The binder covered a helical face of a polymerase nucleotidyl transferase domain-containing protein from the Bacteroidota/Chlorobiota group. This surface mixed acidic and basic side chains with a patch of nonpolar ones, and the binder set against it was a nanobody (VHH) of 117 residues. All complex structures were predicted and all effects on binding were judged from those predictions, with nothing measured.

Target sequence: MDLLNKHSKELKTFCKANKIRKLSLFGSYLKSTYNENSDIDLLVQFEDDSGYGLLDIARIERELSEIIGKKVDLRTVDELSRYFRGTIVKEAKVKYEAE

Starting nanobody: DVQLVESGGGVVQPGGSLRLSCVASGYTSGISVMGWYRQAPGKEREKVAHILKVGVMVYADSAKGRFTISRDESKNTVYLQMNSLRPEDTAAYYCRARDSYSNIEYWGQGTLVTVSS

Backbone model:
């Protein structure tokens, strides 16, 4: 069962309220290495004018964890390794995108 | 530091209703999530419902359609309206709050709900 699909309505409301343009699933949850102790790896892109700092991103990560019911590891596209960034973005599964 | 005080528990017949309240006091400005857990005798504590500061509400499957979480920010109070109660809802109900910036978690003392004939 895809935990993010279970909470799609809540995630949509949350993303709109927090100026999230795109939220995608990547990492171990997409691969056969996932287990019940694994974090949920989410890739986030914020609206250009969000003005979020590290504390805001940490808050959003923790609040997403509360919605999904699992520990979320939230990463921005810019903080991904330049070596792997293109592959990760291509393979990530989009769960929310602003219109 | 934050203190959470639950109230509204009691004994009710199956099909009945109860409204739980949780009042938060102290330094509450950083609290971004409030809600309810419950623990039945011999069982692990489980999530019931949570409400985020932005208004997002999350319910456990066992609560959907029967329980409604709400908040009165002017009173720093979160409510759990429990309708169509069943014997399996019998548990101690605990208020929980989290400051999502500091990641500090707060718990109330619990209020007992008993659903029996």

Residues are numbered sequentially along each chain, not by an antibody scheme. In the starting model, the binder's CDR2 residues Leu52, Val54, Val56 and Val58 covered the target's Glu10, Thr13, Phe14, Ala17, Glu63 and Ile67. CDR3 lay along the target's Leu55, Arg59, Arg62, Glu63 and Glu66. From CDR1, Ser32 hydrogen-bonded to target Glu63 and Val33 rested on Glu66, while framework Asp61 formed a salt bridge with target Lys6. Every edit was made in the binder, and each candidate was built from and compared with the running best, initially this design.

Following M57F, R98K and Y101F, the binder was predicted to bind the target much more weakly. No reliable pose emerged, so the new contacts were unknown. In CDR3, Arg98 had formed a salt bridge with target Glu66, and Tyr101 had hydrogen-bonded to target Arg59, while Met57 in CDR2 only grazed the target. Phenylalanine lacks tyrosine's hydroxyl, a possible cost, but the edits could not be separated.

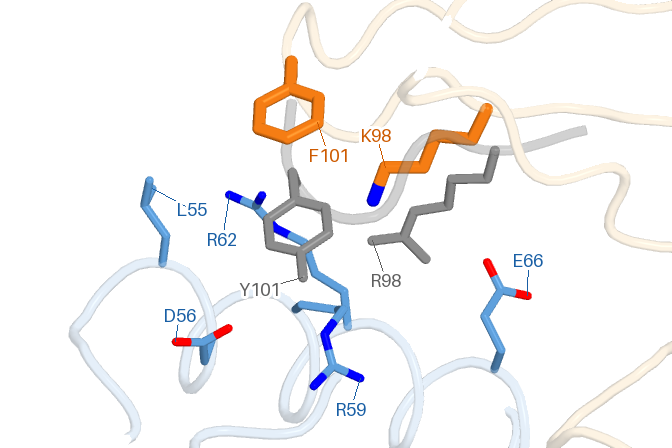
Y101F and R98K laid onto the earlier pose near target Arg59, Arg62 and Glu66, with old side chains gray, new ones orange and target residues blue. In every panel, a dashed line is a polar contact in that particular model; only those that persist from model to model count as bonds in the text.

The R98K, S100K and Y101W candidate was scored against the running best. Its predicted binding was judged far worse, and it could not be placed with confidence. Ser100 in CDR3 had sat against target Arg59 and Glu63, its backbone hydrogen-bonded to Arg62. A lysine there would bring bulk and positive charge close to both arginines, though the larger ring at 101 or the shorter side chain at 98 might also have mattered.

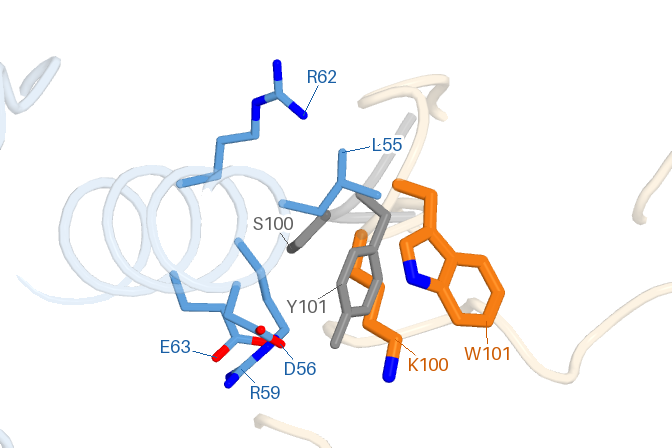
Y101W and S100K laid onto the earlier pose beside target Leu55, Arg59, Arg62 and Glu63.

With R96Q, S100R and S102T in CDR3, the binder's computed affinity fell steeply. The model gave no dependable arrangement of the complex. Glutamine removed the charge that had paired Arg96 with target Glu66, and Ser102 had hardly reached the target. The edit at 100 again put a long cation near the target's arginines, a plausible but unisolated cause.

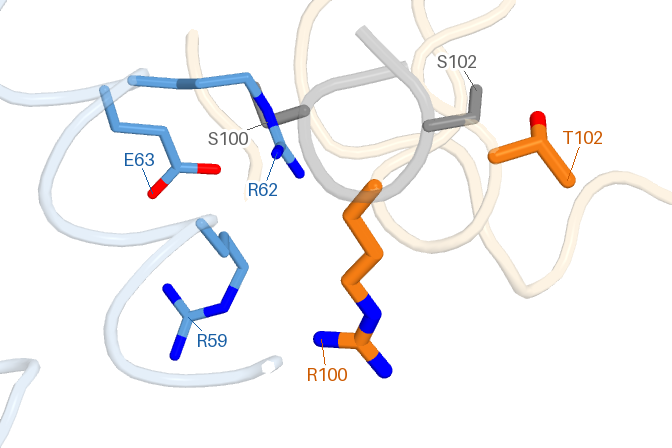
S100R and S102T with target Arg59, Arg62 and Glu63.

Once R96G was made, the predicted interaction was preserved at about the level of the running best. Glycine gave up the salt bridge to target Glu66, but the binder's Lys47 formed one instead, and Tyr101 gained contact with target Asp56. Arg96 therefore seemed dispensable here, perhaps because another cation could stand in. The edit was not kept.

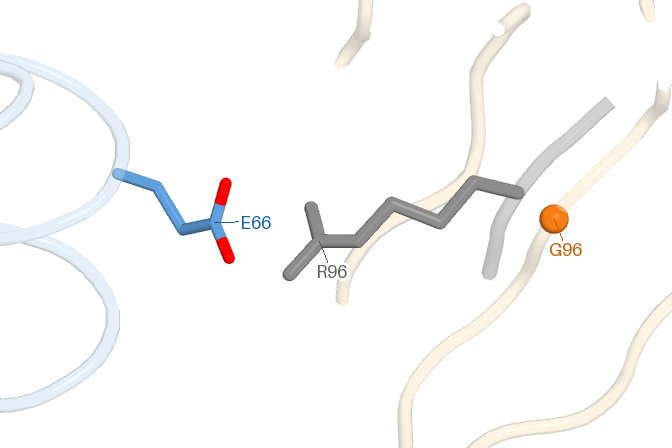
R96G and target Glu66.

The bottom line on V56K, M57H and S100K was far poorer predicted binding. No trustworthy pose was found. Val56 in CDR2 had nestled among target Glu10, Thr13, Phe14 and Ile67, a largely nonpolar site where a charged lysine would probably be costly to bury. With lysine also at 100 and histidine at 57, the loss could not be pinned on one position.

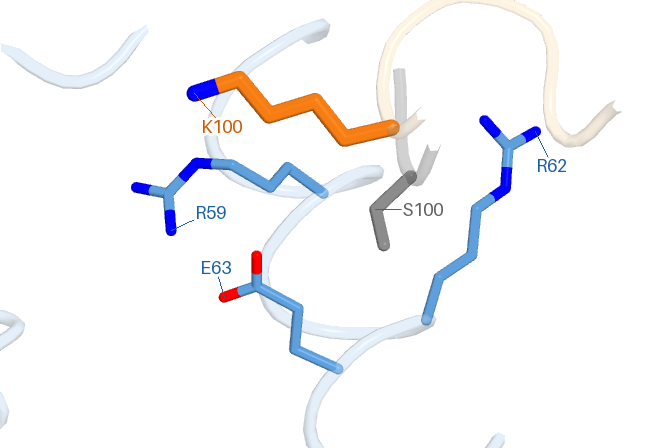
S100K laid onto the earlier pose among target Arg59, Arg62 and Glu63.

Following N103D, the complex showed improved binding in the prediction. Asn103 in CDR3 had simply rested against target Arg62. Aspartate, nearly identical in shape, kept that contact and added a salt bridge, while the binder's Tyr101 came to lie against target Asp56. Matching the arginine's charge without adding bulk was the likely benefit, and this candidate became the running best.

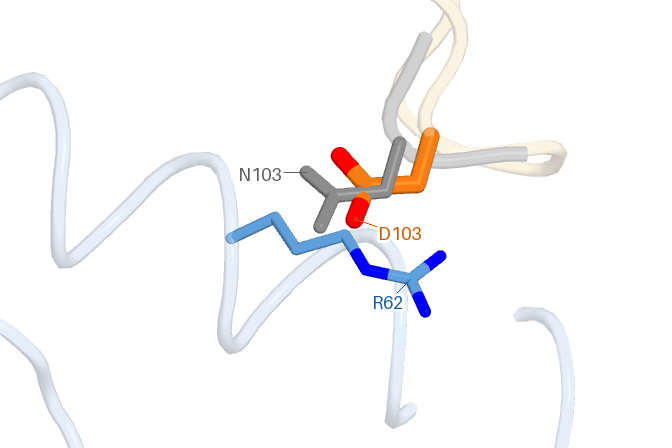
N103D beside target Arg62.

After V54L, the binder was expected to bind more weakly. Valine and leucine at this CDR2 position both leaned on target Ala17, so the contacts did not explain the decline. The longer side chain found no additional partner, and valine stayed.

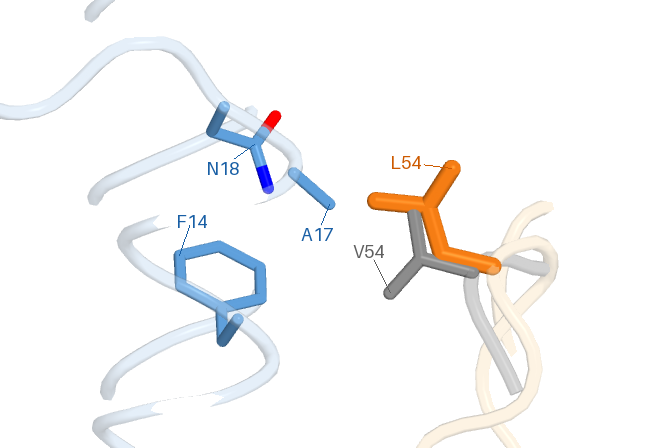
V54L near target Phe14, Ala17 and Asn18.

The V56I, R96H and S100N candidate was compared with the running best, and its modelled binding was judged much worse. Ile56 kept the valine's partners, and Asn100 kept the serine's while also pressing on target Arg62. His96 lost the salt bridge to target Glu66, with the binder's Lys47 again stepping in. Elsewhere, Ser32 lost its hydrogen bond to target Glu63, and His50 no longer packed against Glu66. Since removing Arg96 alone had been tolerated, the extra bulk at 56 or 100 may have shifted the fit.

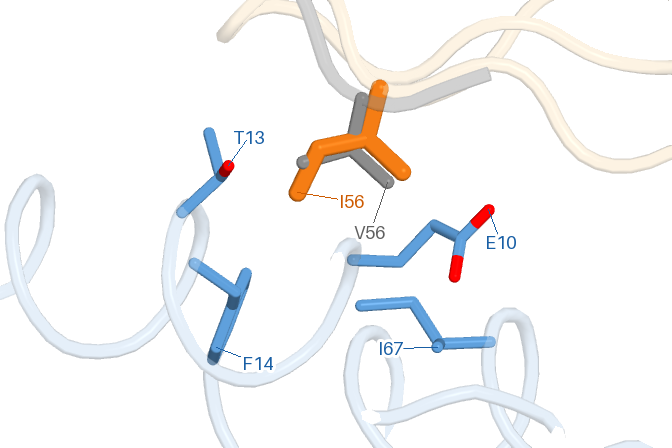
V56I among target Glu10, Thr13, Phe14 and Ile67.

Through V33T, Y101T and D103N, the binder's predicted affinity dropped sharply. Tyr101 had lain across target Leu55, Asp56 and Arg59, with hydrogen bonds to Asp56, Arg59 and Arg62, whereas the short threonine only brushed Arg59. Asn103 surrendered the salt bridge to Arg62, and Thr33 scarcely reached target Glu66. The binder's Arg98 also stopped packing against Arg62. The tyrosine's loss removed the most contact, though all three edits may have contributed.

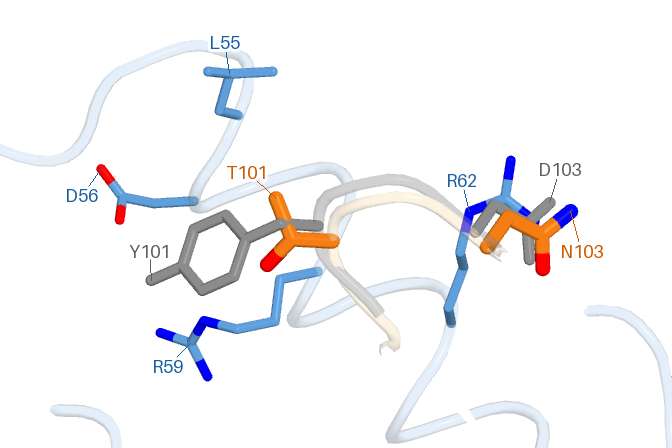
Y101T and D103N with target Leu55, Asp56, Arg59 and Arg62.

Once V58L, R96Q and R98G were made, the predicted interaction was severely undermined, leaving no convincing pose. Val58 in CDR2 had sat against target Ile67, and both arginines had formed salt bridges with target Glu66. Removing these charges together, along with the side chain at 98 that covered Arg62, may have left that region poorly engaged. A misfit of the leucine was also possible.

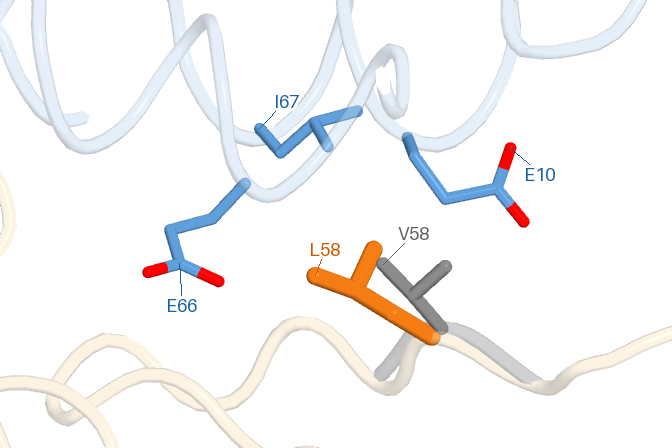
V58L laid onto the earlier pose near target Glu10, Glu66 and Ile67.

For R98F, the bottom line was improved predicted binding. Arg98 had paired with target Glu66, but at the price of holding a positive charge close to target Arg62. Phenylalanine packed against both residues, and the binder's Ser100 gained a hydrogen bond to Glu63. Val33 lost its packing on target Glu66, as did Tyr101 on Asp56. An uncharged ring can lie along such long side chains without repelling either, which apparently outweighed the lost salt bridge. This became the running best.

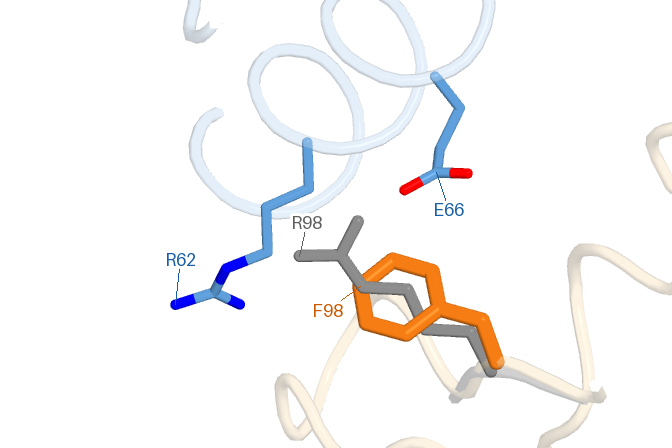
R98F against target Arg62 and Glu66.

Following S100K, the modelled complex showed greatly impaired binding and had no reliable pose. Serine had fitted against target Arg59 and Glu63, hydrogen-bonding to Glu63 and, through its backbone, to Arg62. Lysine alone was enough to upset this, presumably through its length, its charge or both. The same edit could thus have accounted for the earlier losses in candidates that carried it.

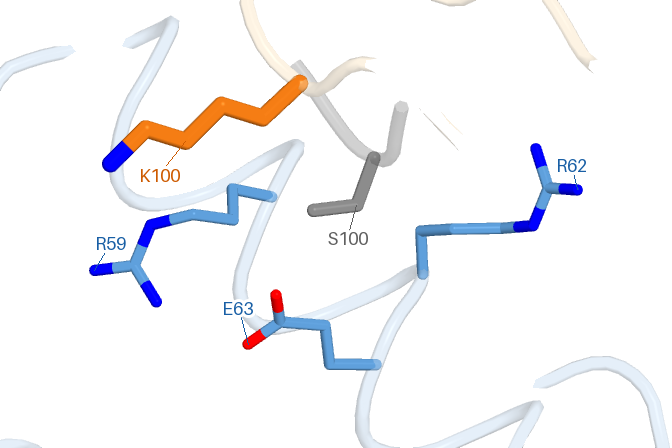
S100K with target Arg59, Arg62 and Glu63.

After D103Y, the binder was predicted to bind more weakly. Tyrosine still lay against target Arg62 but could not form aspartate's salt bridge. Neither asparagine nor tyrosine had matched aspartate here, which suggested that the negative charge mattered more than contact alone.

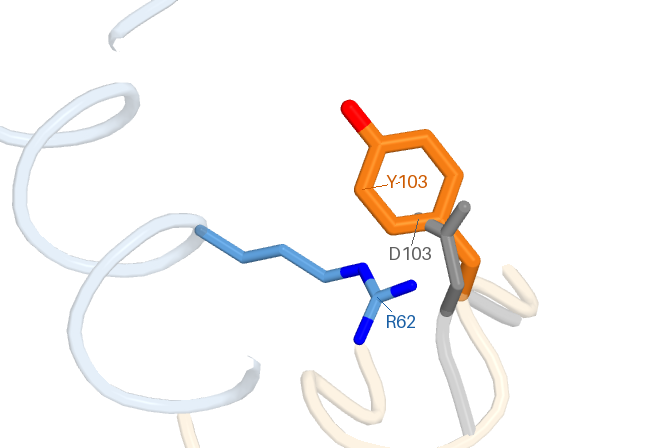
D103Y beside target Arg62.

The M57R candidate was weighed against the running best, and its computed binding was judged roughly equivalent. Arginine, like methionine, only skimmed target Glu10 and formed no salt bridge with it. This CDR2 position seemed too peripheral for the added charge to help, and the edit was not carried forward.

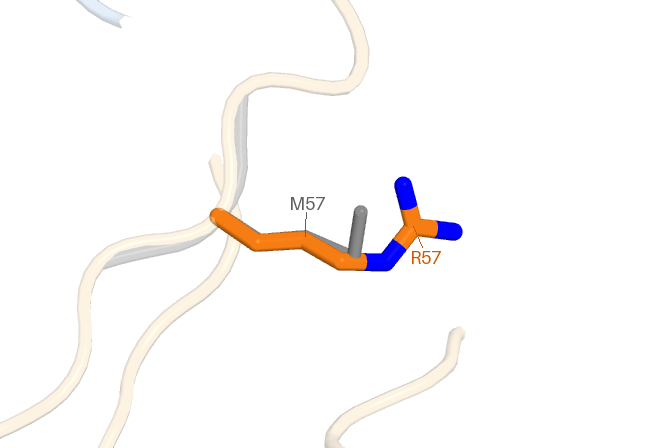
M57R, with no target residue close enough to be drawn.

With H50K, L52F and M57I in CDR2, the binder's predicted affinity rose. Lys50 kept histidine's hydrogen bond to the backbone of target Glu66 and added a salt bridge to that residue. Phe52 retained leucine's contacts with target Glu63 and Ile67 while trading Phe14 for Glu66. Ile57 remained at the margin near Glu10. The new charge pair and the broader ring were both plausible contributors, but neither was tested alone. All three edits passed into the running best.

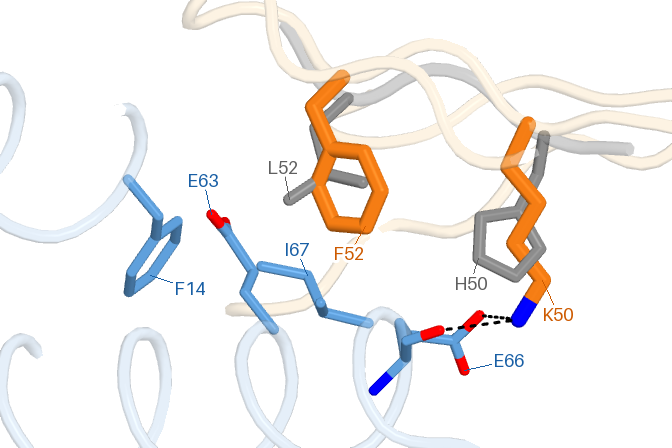
L52F and H50K with target Phe14, Glu63, Glu66 and Ile67.

Once F52T, V56P and I57V were made, the interaction was predicted to be badly undermined. The complex could not be modelled with confidence. Threonine offered far less surface than the ring that had covered target Glu63, Glu66 and Ile67. Proline, replacing the valine beside target Phe14, would restrict the backbone and might have distorted CDR2. Either seemed a likelier cause than the edit at the marginal position 57.

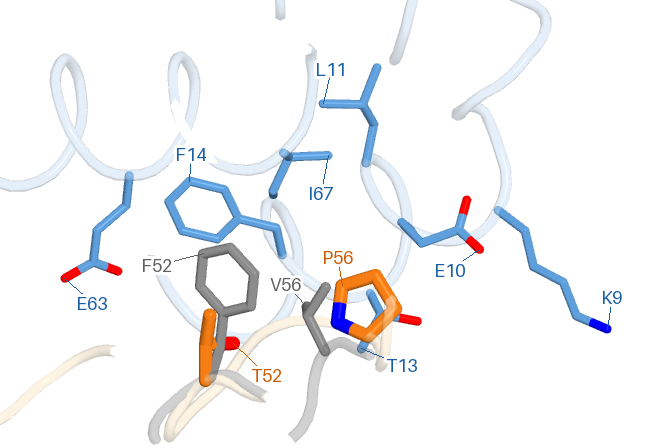
V56P and F52T laid onto the earlier pose near target Glu10, Thr13, Phe14, Glu63 and Ile67.

The bottom line on F52Y, R96F and S100G was much poorer expected binding, without a dependable pose. Tyrosine added a hydroxyl to the ring beside target Ile67, and Phe96 replaced a partner of Glu66 with an uncharged, bulky group. Glycine removed the serine side chain that had sat against target Arg59 and Glu63, and could have loosened CDR3. Their separate effects remained unknown.

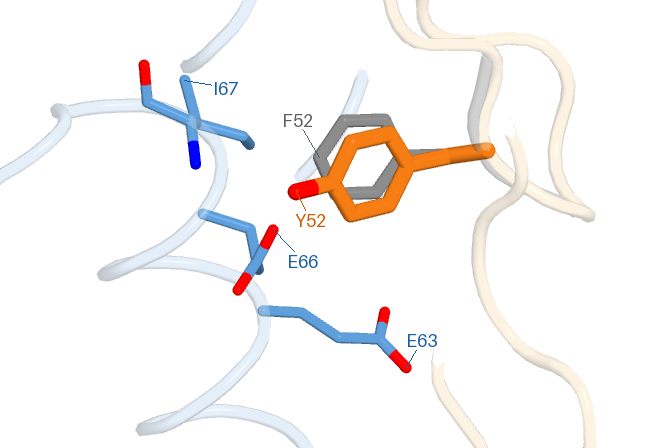
F52Y laid onto the earlier pose beside target Glu63, Glu66 and Ile67.

Following S32I, I57L and F98S, the predicted complex showed heavily impaired binding. Ile32 touched target Glu63 but could not hydrogen-bond to it, and Ser98 left target Arg62 and hardly reached Glu66. Leu57 stayed peripheral. The binder's Ser100 also lost its hold on Glu63, and Asp61 its salt bridge to target Lys6, although Val33 returned to Glu66. Losses this widely spread suggested that the whole binder had settled differently.

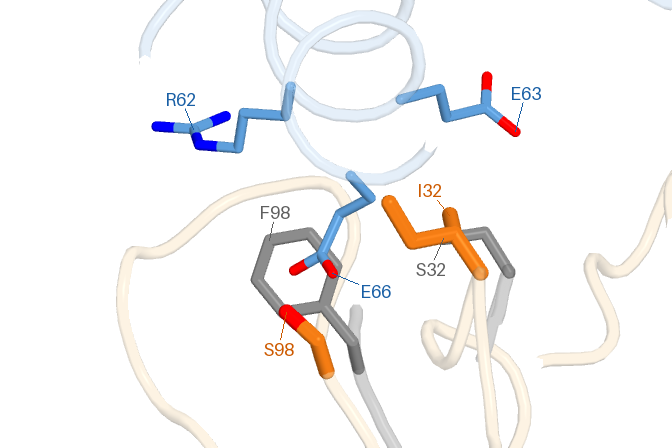
S32I and F98S with target Arg62, Glu63 and Glu66.

After K50R, F98H and S102D, the binder was predicted to bind more weakly. Arg50 reproduced lysine's interactions with target Glu66, and Asp102 made no lasting contact where serine had grazed target Arg62. His98 only brushed Glu66 and no longer covered Arg62, while the binder's Ser100 lost its hydrogen bond to target Glu63. The smaller, more polar ring at 98 was the likeliest cause, though it was not isolated.

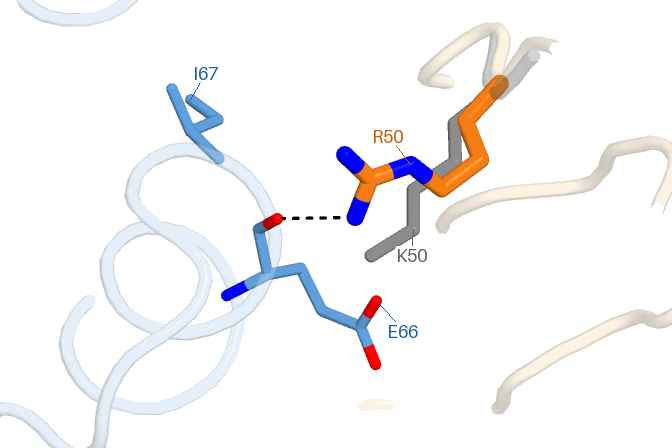
K50R near target Glu66 and Ile67.

The best design overall carried H50K, L52F, M57I, R98F and N103D. Its predicted binding was far better than that of the start, and its interface was modelled with confidence.

Final nanobody: DVQLVESGGGVVQPGGSLRLSCVASGYTSGISVMGWYRQAPGKEREKVAKIFKVGVIVYADSAKGRFTISRDESKNTVYLQMNSLRPEDTAAYYCRAFDSYSDIEYWGQGTLVTVSS

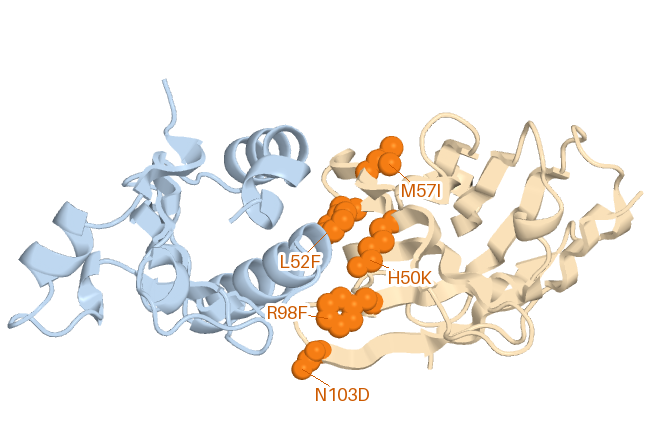
The whole final complex, with the target pale blue, the binder pale orange and side chains that differ from the start as orange spheres.

Against this target, the predictions favored a CDR3 suited to the charged stretch from Arg59 to Glu66. Single edits gave the clearest guidance: an aspartate at binder position 103 to pair with target Arg62, and a phenylalanine at 98 to cover Arg62 and Glu66 without bringing a like charge near the arginine. Position 100 did best with a small serine that hydrogen-bonded to target Glu63. On evidence from combined edits, the models also favored keeping Tyr101 across target Leu55 and Arg59, and Ser32 as another partner for Glu63.

In the binder's CDR2, the predictions favored Lys50 and Phe52 together, supplying a positive charge for target Glu66 and a ring over Glu63, Glu66 and Ile67. Compact valines at 54, 56 and 58 covered the patch around target Phe14, Ala17 and Ile67, though only position 54 was tested alone. Binder position 57 tolerated arginine, and Arg96 could be removed from the starting design at little predicted cost. The edits to avoid, by these predictions, were a long cation at 100, leucine at 54 and loss of the negative charge at 103. Shrinking the aromatic side chains at 52, 98 or 101 also looked unfavorable, although it was only ever tried alongside other edits.